# Redesigning a nanobody against a glyoxalase/bleomycin resistance-like protein

The starting design was a 120-residue nanobody that laid its CDR3 across the strands of its target, a glyoxalase/bleomycin resistance-like N-terminal domain-containing protein from Actinomycetes.

Target: MTTIDHVTLEVADPAAAAGFYASLGLEERVRVRSGAPATGFSGFTLSLVASQPSTVDALVAAAVEAGATVLKPASKSLWGYGGVVTAPDGTIVTFASSSKKDTGPATRQVDDVVLQLGVDDVAASRQFYADHGFTVAKSFGRKYVEFDTGAVTLTLNRRKSLAKVAGVDPDGSDAHGVVIGGADGAFTDPDGFRWES

Starting nanobody: EVQLVESGGGVVQPGRSLRLSCAASGFTFSEYVMHWVRQAPGKGLEWIGWIDPGSTTKYNPSLKSLVTISRDDSTNTLYLQMNSLRAEDTAIYYCARSEPILFLPEIDYWGKGTLVTVSS

Numbering is sequential along each chain, without an antibody scheme. The nanobody's CDR1 and CDR2 met the target between Phe140 and Lys143, while framework residues lay against target Leu78 and Trp79. All structures and binding effects here were computed, not measured. Each mutant was built on and compared with the template, meaning the best design so far.

Mutant 1 carried p.Glu99Arg + p.Pro100Leu. In CDR3, Glu99 had formed a salt bridge with target Lys143, and Pro100 had touched target Phe140, Lys143 and Tyr144. Predicted affinity was greatly reduced. No reliable pose emerged, though a positive charge beside a target lysine was a plausible liability.

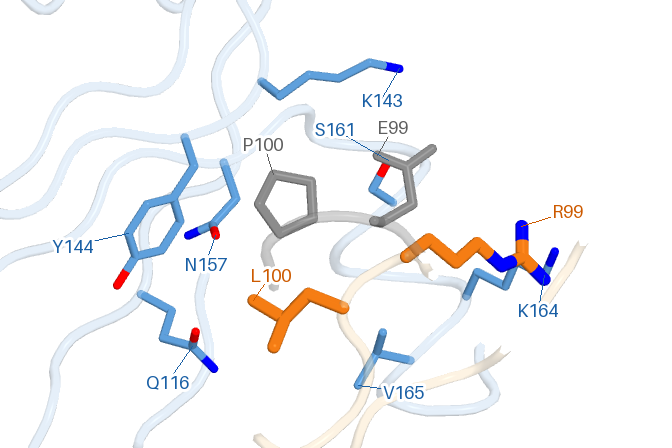
Replacements p.Glu99Arg + p.Pro100Leu are overlaid on the template's pose near target Lys143, Tyr144 and Ser161, with old side chains gray, new ones orange and target residues blue. Here and below, any dashes link polar atoms that lie close in one sampled model; the text counts only contacts that most of the models share.

Mutant 2 carried p.Leu102Lys + p.Pro105Tyr. In CDR3, Leu102 had rested on target Val114 and Tyr144, and Pro105 on target Trp79. Binding was expected to be stronger, and this became the template. Lys102 kept those neighbors and added a salt bridge to target Glu146, perhaps offsetting repulsion from target Lys138. Tyr105 and the nanobody's Trp50 both met target Trp79, suggesting better aromatic packing.

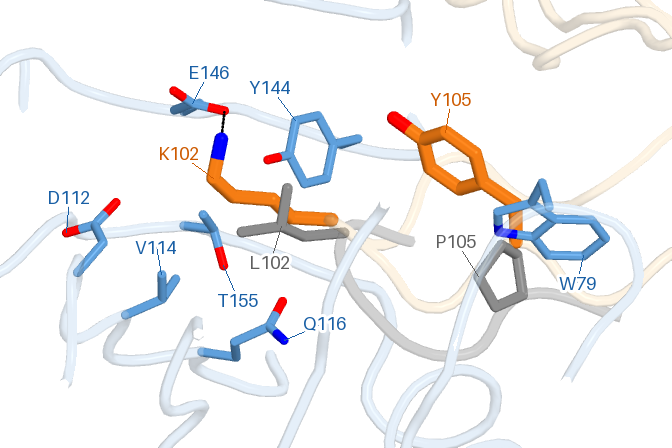
Replacements p.Leu102Lys + p.Pro105Tyr, with target Trp79, Val114 and Glu146.

Mutant 3 carried p.Lys102Tyr + p.Leu104Ile. Lys102 had paired with target Glu146, while Leu104 had come to lie on Val165 in a target helix. The modeled hold was firmer, and both replacements were kept. Tyr102 hydrogen-bonded to target Asp112 and covered target Val114, Tyr144, Glu146 and Thr155, while Ile104 stayed on Val165. A ring with a polar tip probably suited this partly greasy, partly acidic surface.

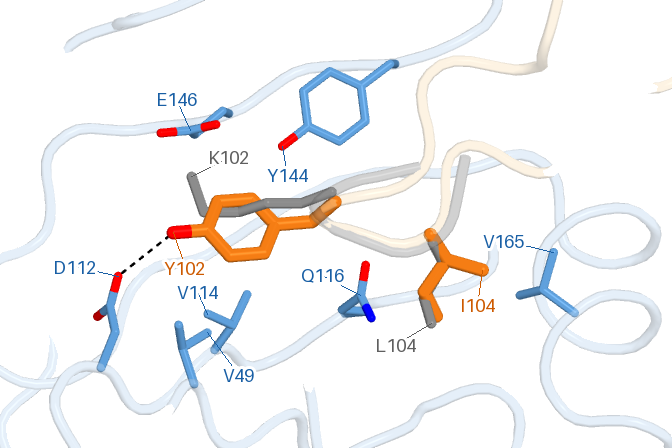
Replacements p.Lys102Tyr + p.Leu104Ile, with target Asp112, Glu146 and Val165.

Mutant 4 carried p.Tyr102Lys + p.Tyr105Pro. Tyr102 had hydrogen-bonded to target Asp112, and the Tyr105 backbone to target Trp79. The result was predicted to be a looser binder. Lys102 regained the salt bridge to target Glu146, but both of those hydrogen bonds vanished, and either loss could have mattered.

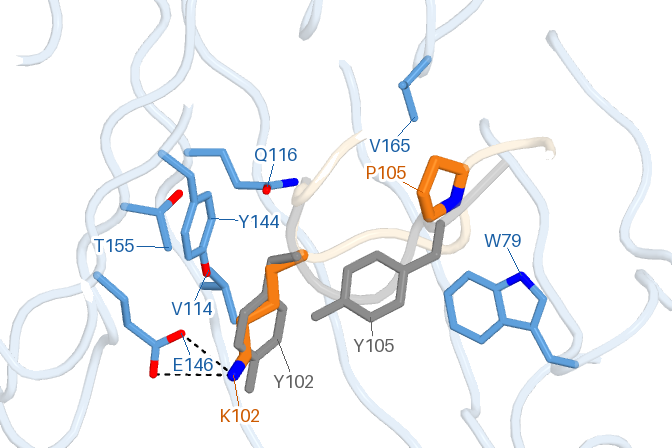
Replacements p.Tyr102Lys + p.Tyr105Pro, with target Trp79, Gln116 and Glu146.

Mutant 5 carried p.Trp50Phe + p.Tyr105Trp. Trp50, in CDR2, and Tyr105 had both pressed against target Trp79. In the model, the pair severely impaired binding. Trp105 still reached Trp79, but the smaller Phe50 made no lasting contact, and the nanobody's Asp52 lost its salt bridge to target Lys138. Extra bulk at 105 apparently could not replace reach at 50.

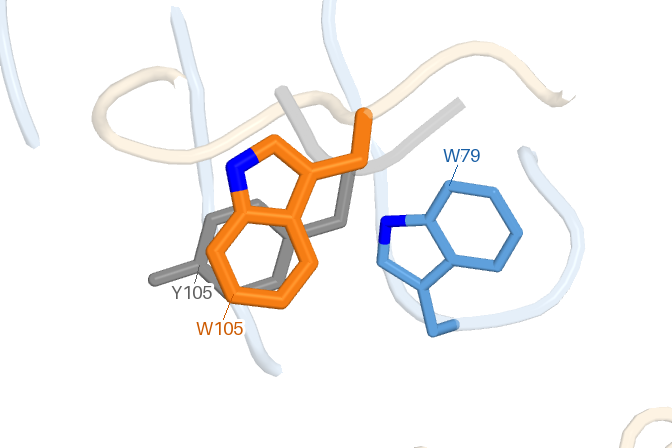
Replacement p.Tyr105Trp, with target Trp79.

Mutant 6 carried p.Ser30Asn + p.Tyr102Val. Ser30, in CDR1, had lacked a stable partner, whereas Tyr102 had stretched across the target's strands to Asp112. The change hurt predicted binding. Asn30 only grazed target Phe140, and Val102 retained just target Tyr144, so valine was probably too short for the site.

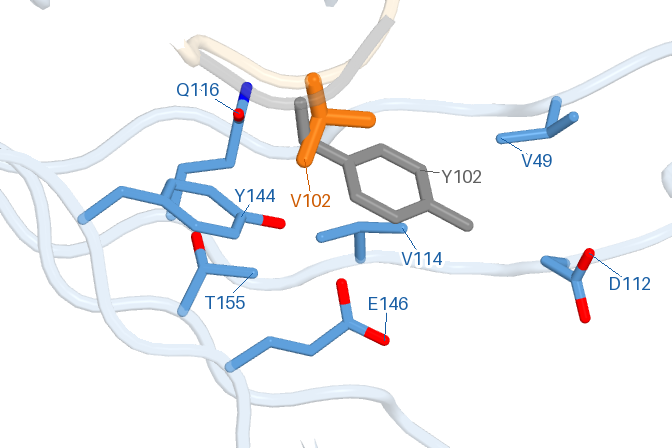
Replacement p.Tyr102Val, with target Asp112, Val114 and Tyr144.

Mutant 7 carried p.Gly54Asp + p.Glu99Asp. Gly54, in CDR2, had brushed target Phe140, and Glu99 had bonded to target Lys143 and Ser161. Computed affinity was essentially unchanged, and the template stayed. Asp54 settled against Phe140, while Asp99 kept the salt bridge but lost the Ser161 hydrogen bond. Conserving the charge may have made the shorter side chain tolerable.

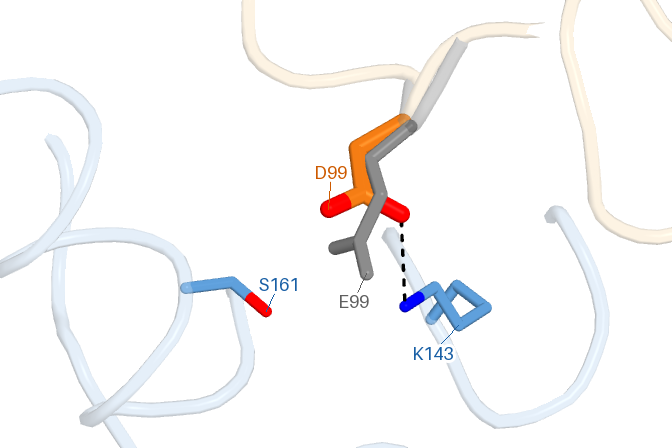
Replacement p.Glu99Asp, with target Lys143 and Ser161.

Mutant 8 carried p.Trp50Arg + p.Tyr102Phe. Trp50 had leaned on target Trp79, and Tyr102 had bonded to target Asp112. Binding was expected to be far weaker than the template's. Without a dependable pose, contacts could not explain this, although an aromatic ring and a hydroxyl had been removed together.

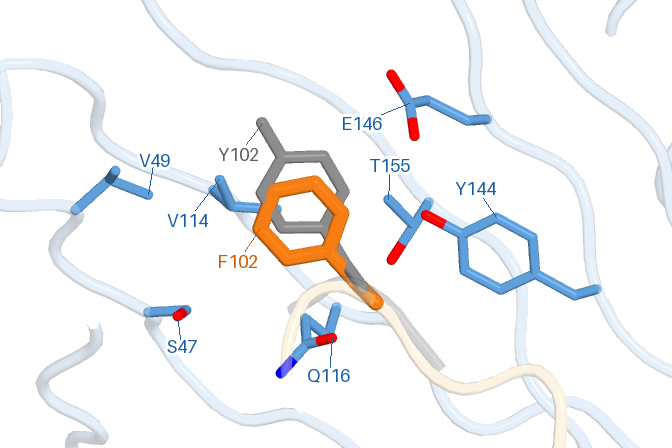
Replacement p.Tyr102Phe, with target Val114, Tyr144 and Glu146.

Mutant 9 carried p.Tyr105His + p.Glu106Pro. Tyr105 had engaged target Trp79, while Glu106 had only skimmed target Lys72 and Val165. The predicted hold was firmer, making this the template. His105 remained against Trp79 without the backbone hydrogen bond, and Pro106 scarcely met Val165. Elsewhere, Glu99 switched its salt bridge from target Lys143 to Arg158, and the Pro100 backbone bonded to target Asn157. The benefit may therefore have come indirectly, through the shape of CDR3.

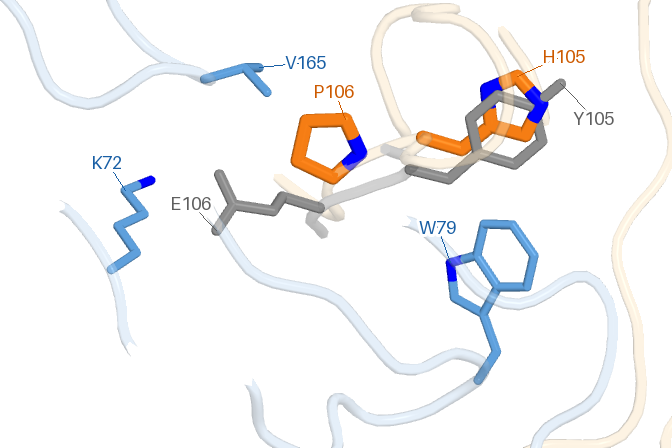
Replacements p.Tyr105His + p.Glu106Pro, with target Lys72, Trp79 and Val165.

Mutant 10 carried p.Trp50Gln + p.Ile101Tyr. Trp50 had contacted target Trp79, and Ile101, in CDR3, the target helix at Ser161 and Val165. A much looser binder was predicted. Tyr101 gained contacts, including a hydrogen bond to target Gln116, but Gln50 found no steady partner and Asp52 lost its bridge to target Lys138. The losses in CDR2 may have outweighed those gains.

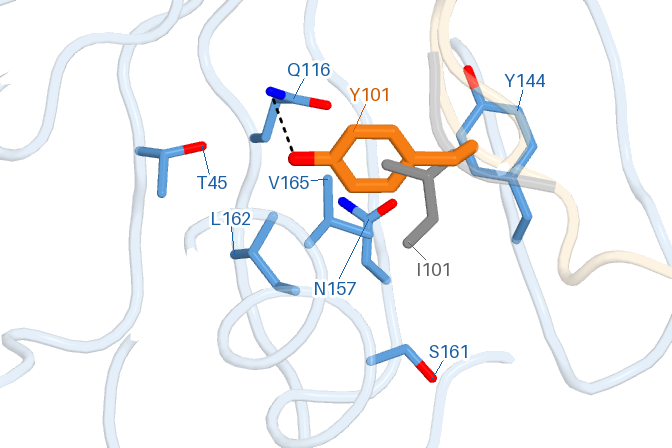
Replacement p.Ile101Tyr, with target Gln116, Asn157 and Val165.

Mutant 11 carried p.Tyr102Phe + p.Ile104Met. Tyr102 had bonded to target Asp112, while Ile104 had touched target Val165 and made a backbone hydrogen bond to target Trp79. As modeled, the pair impaired binding. Phe102 preserved the ring's packing but lacked the hydroxyl for Asp112, and Met104 made only glancing contacts. Either defect could have been responsible.

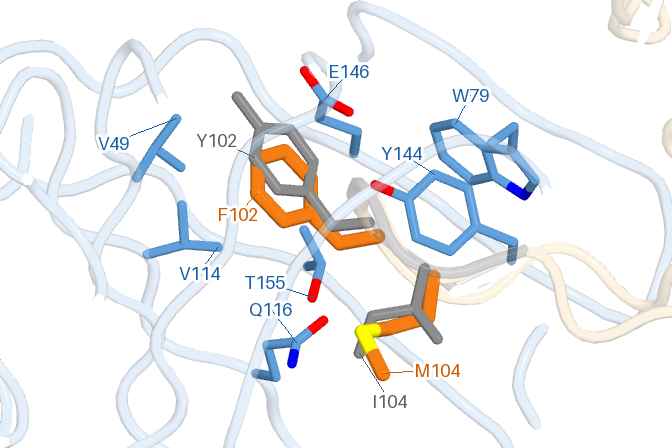
Replacements p.Tyr102Phe + p.Ile104Met, with target Val49, Trp79 and Val114.

Mutant 12 carried p.Phe103Tyr + p.Pro106Arg. Phe103, in CDR3, had nestled among target Val49, Ala96, Ser97 and Ser98, and Pro106 had grazed target Val165. The change badly hurt predicted binding. Tyr103 kept only Ser98, and Arg106 lay against target Lys164. A hydroxyl in a partly nonpolar site and repulsion between positive charges were both plausible causes.

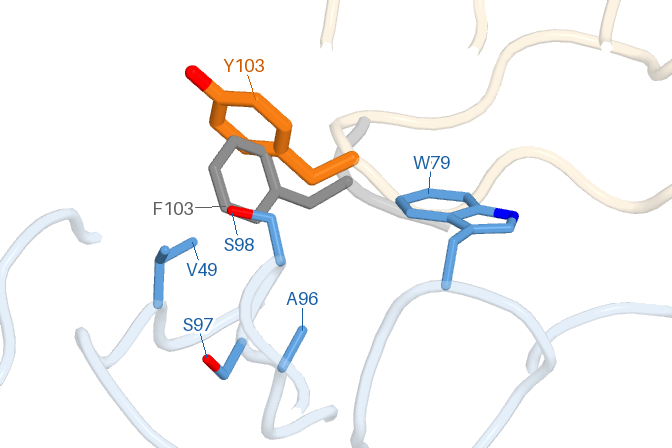
Replacement p.Phe103Tyr, with target Val49, Ala96 and Ser98.

Mutant 13 carried p.Asp52Trp + p.Phe103Val. Asp52 had paired with target Lys138 and touched target Phe140, while Phe103 had filled the site beside target Val49. Predicted affinity fell sharply. Trp52 spread over target Lys138, Phe140 and Tyr144 without a salt bridge, and Val103 no longer reached target Ser97 or Ser98. The added surface seemingly did not repay these losses.

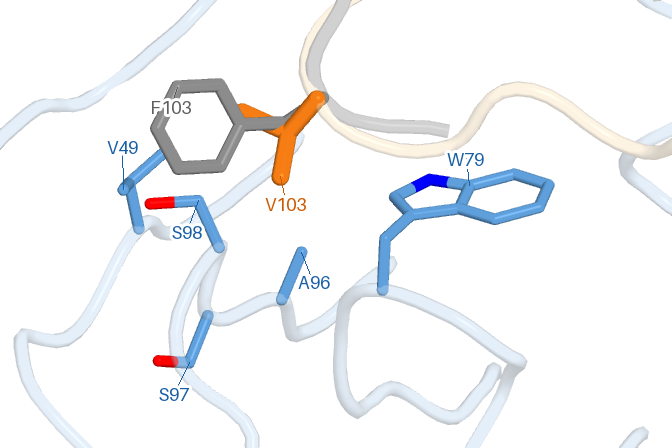
Replacement p.Phe103Val, with target Val49, Ala96 and Ser97.

Mutant 14 carried p.Pro53Val + p.His105Ile. Pro53, in CDR2, had sat on target Phe140, and His105 on target Trp79. Binding was expected to be much weaker. Both new residues kept these partners, so direct contacts explained little. Backbone hydrogen bonds from the nanobody's Pro100 and Ile104 disappeared, possibly reflecting altered loop geometry.

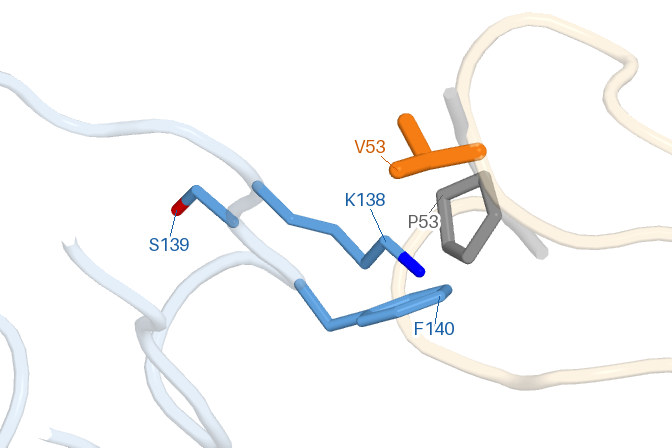
Replacement p.Pro53Val, with target Lys138, Ser139 and Phe140.

Mutant 15 carried p.Glu99Asn + p.Phe103Thr. Glu99 had bonded to target Arg158 and Ser161, and Phe103 had covered target Val49 and Ala96 through Ser98. The computed hold was far looser. No trustworthy pose was found, leaving the lost charge and the lost ring as possible causes.

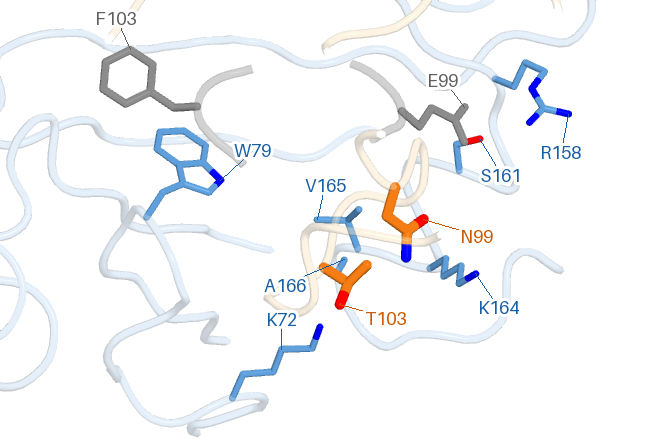
Replacements p.Glu99Asn + p.Phe103Thr, overlaid on the template's pose with target Trp79, Arg158 and Ser161.

Mutant 16 carried p.Asp52Ser + p.Glu99Leu. The two acids had formed salt bridges with target Lys138 and Arg158, respectively. The prediction was a far looser binder. Its placement was uncertain, but removing both charges presumably weakened attraction to these basic residues.

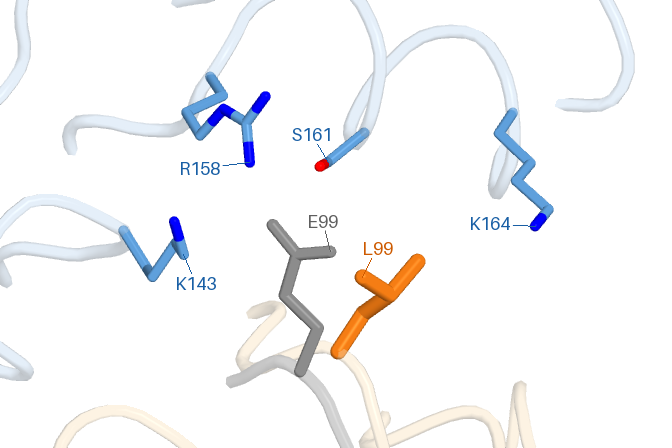
Replacement p.Glu99Leu, with target Lys143, Arg158 and Ser161.

Mutant 17 carried p.Gly54Thr + p.Glu99Trp. Gly54 had lightly touched target Phe140, and Glu99 had engaged target Arg158 and Ser161. The pair appeared to impair modeled binding. Thr54 rested on Phe140, and Trp99 on target Lys164 and Val165. This new packing may have partly compensated for the missing salt bridge.

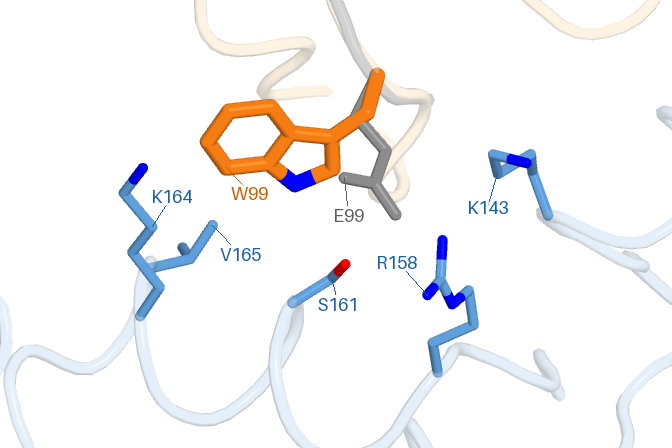
Replacement p.Glu99Trp, with target Arg158, Lys164 and Val165.

The best design overall was mutant 9, which differed from the start by p.Leu102Tyr + p.Leu104Ile + p.Pro105His + p.Glu106Pro. It was predicted to bind far better than the starting nanobody, through a confidently modeled interface.

Final nanobody: EVQLVESGGGVVQPGRSLRLSCAASGFTFSEYVMHWVRQAPGKGLEWIGWIDPGSTTKYNPSLKSLVTISRDDSTNTLYLQMNSLRAEDTAIYYCARSEPIYFIHPIDYWGKGTLVTVSS

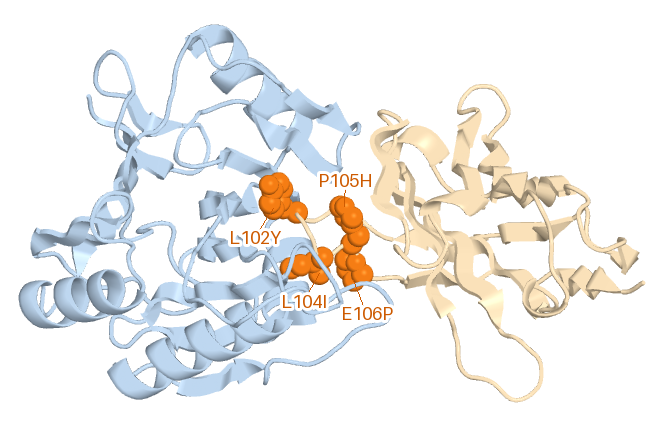
The whole final complex, with the target pale blue, the nanobody pale orange and side chains that differ from the start as orange spheres.

For this target, the predictions favored an interface carried by CDR3, although paired replacements made each preference an inference. Position 102 suited tyrosine, with its ring on the target's strands and a hydrogen bond to target Asp112. Position 103 suited phenylalanine beside target Val49 and Ala96. Ile104, His105 and Pro106 together made a favorable segment running past target Trp79 and Val165. In support, the models favored tryptophan at 50 against target Trp79, prolines at 53 and 100 against target Phe140, and acids at 52 and 99, facing target Lys138 and either Arg158 or Lys143.

The predictions argued against removing those acids, replacing Trp50, shrinking the aromatic residues at 102 or 103, dropping the hydroxyl at 102 or adding one at 103, and placing a positive charge at 106 beside target Lys164.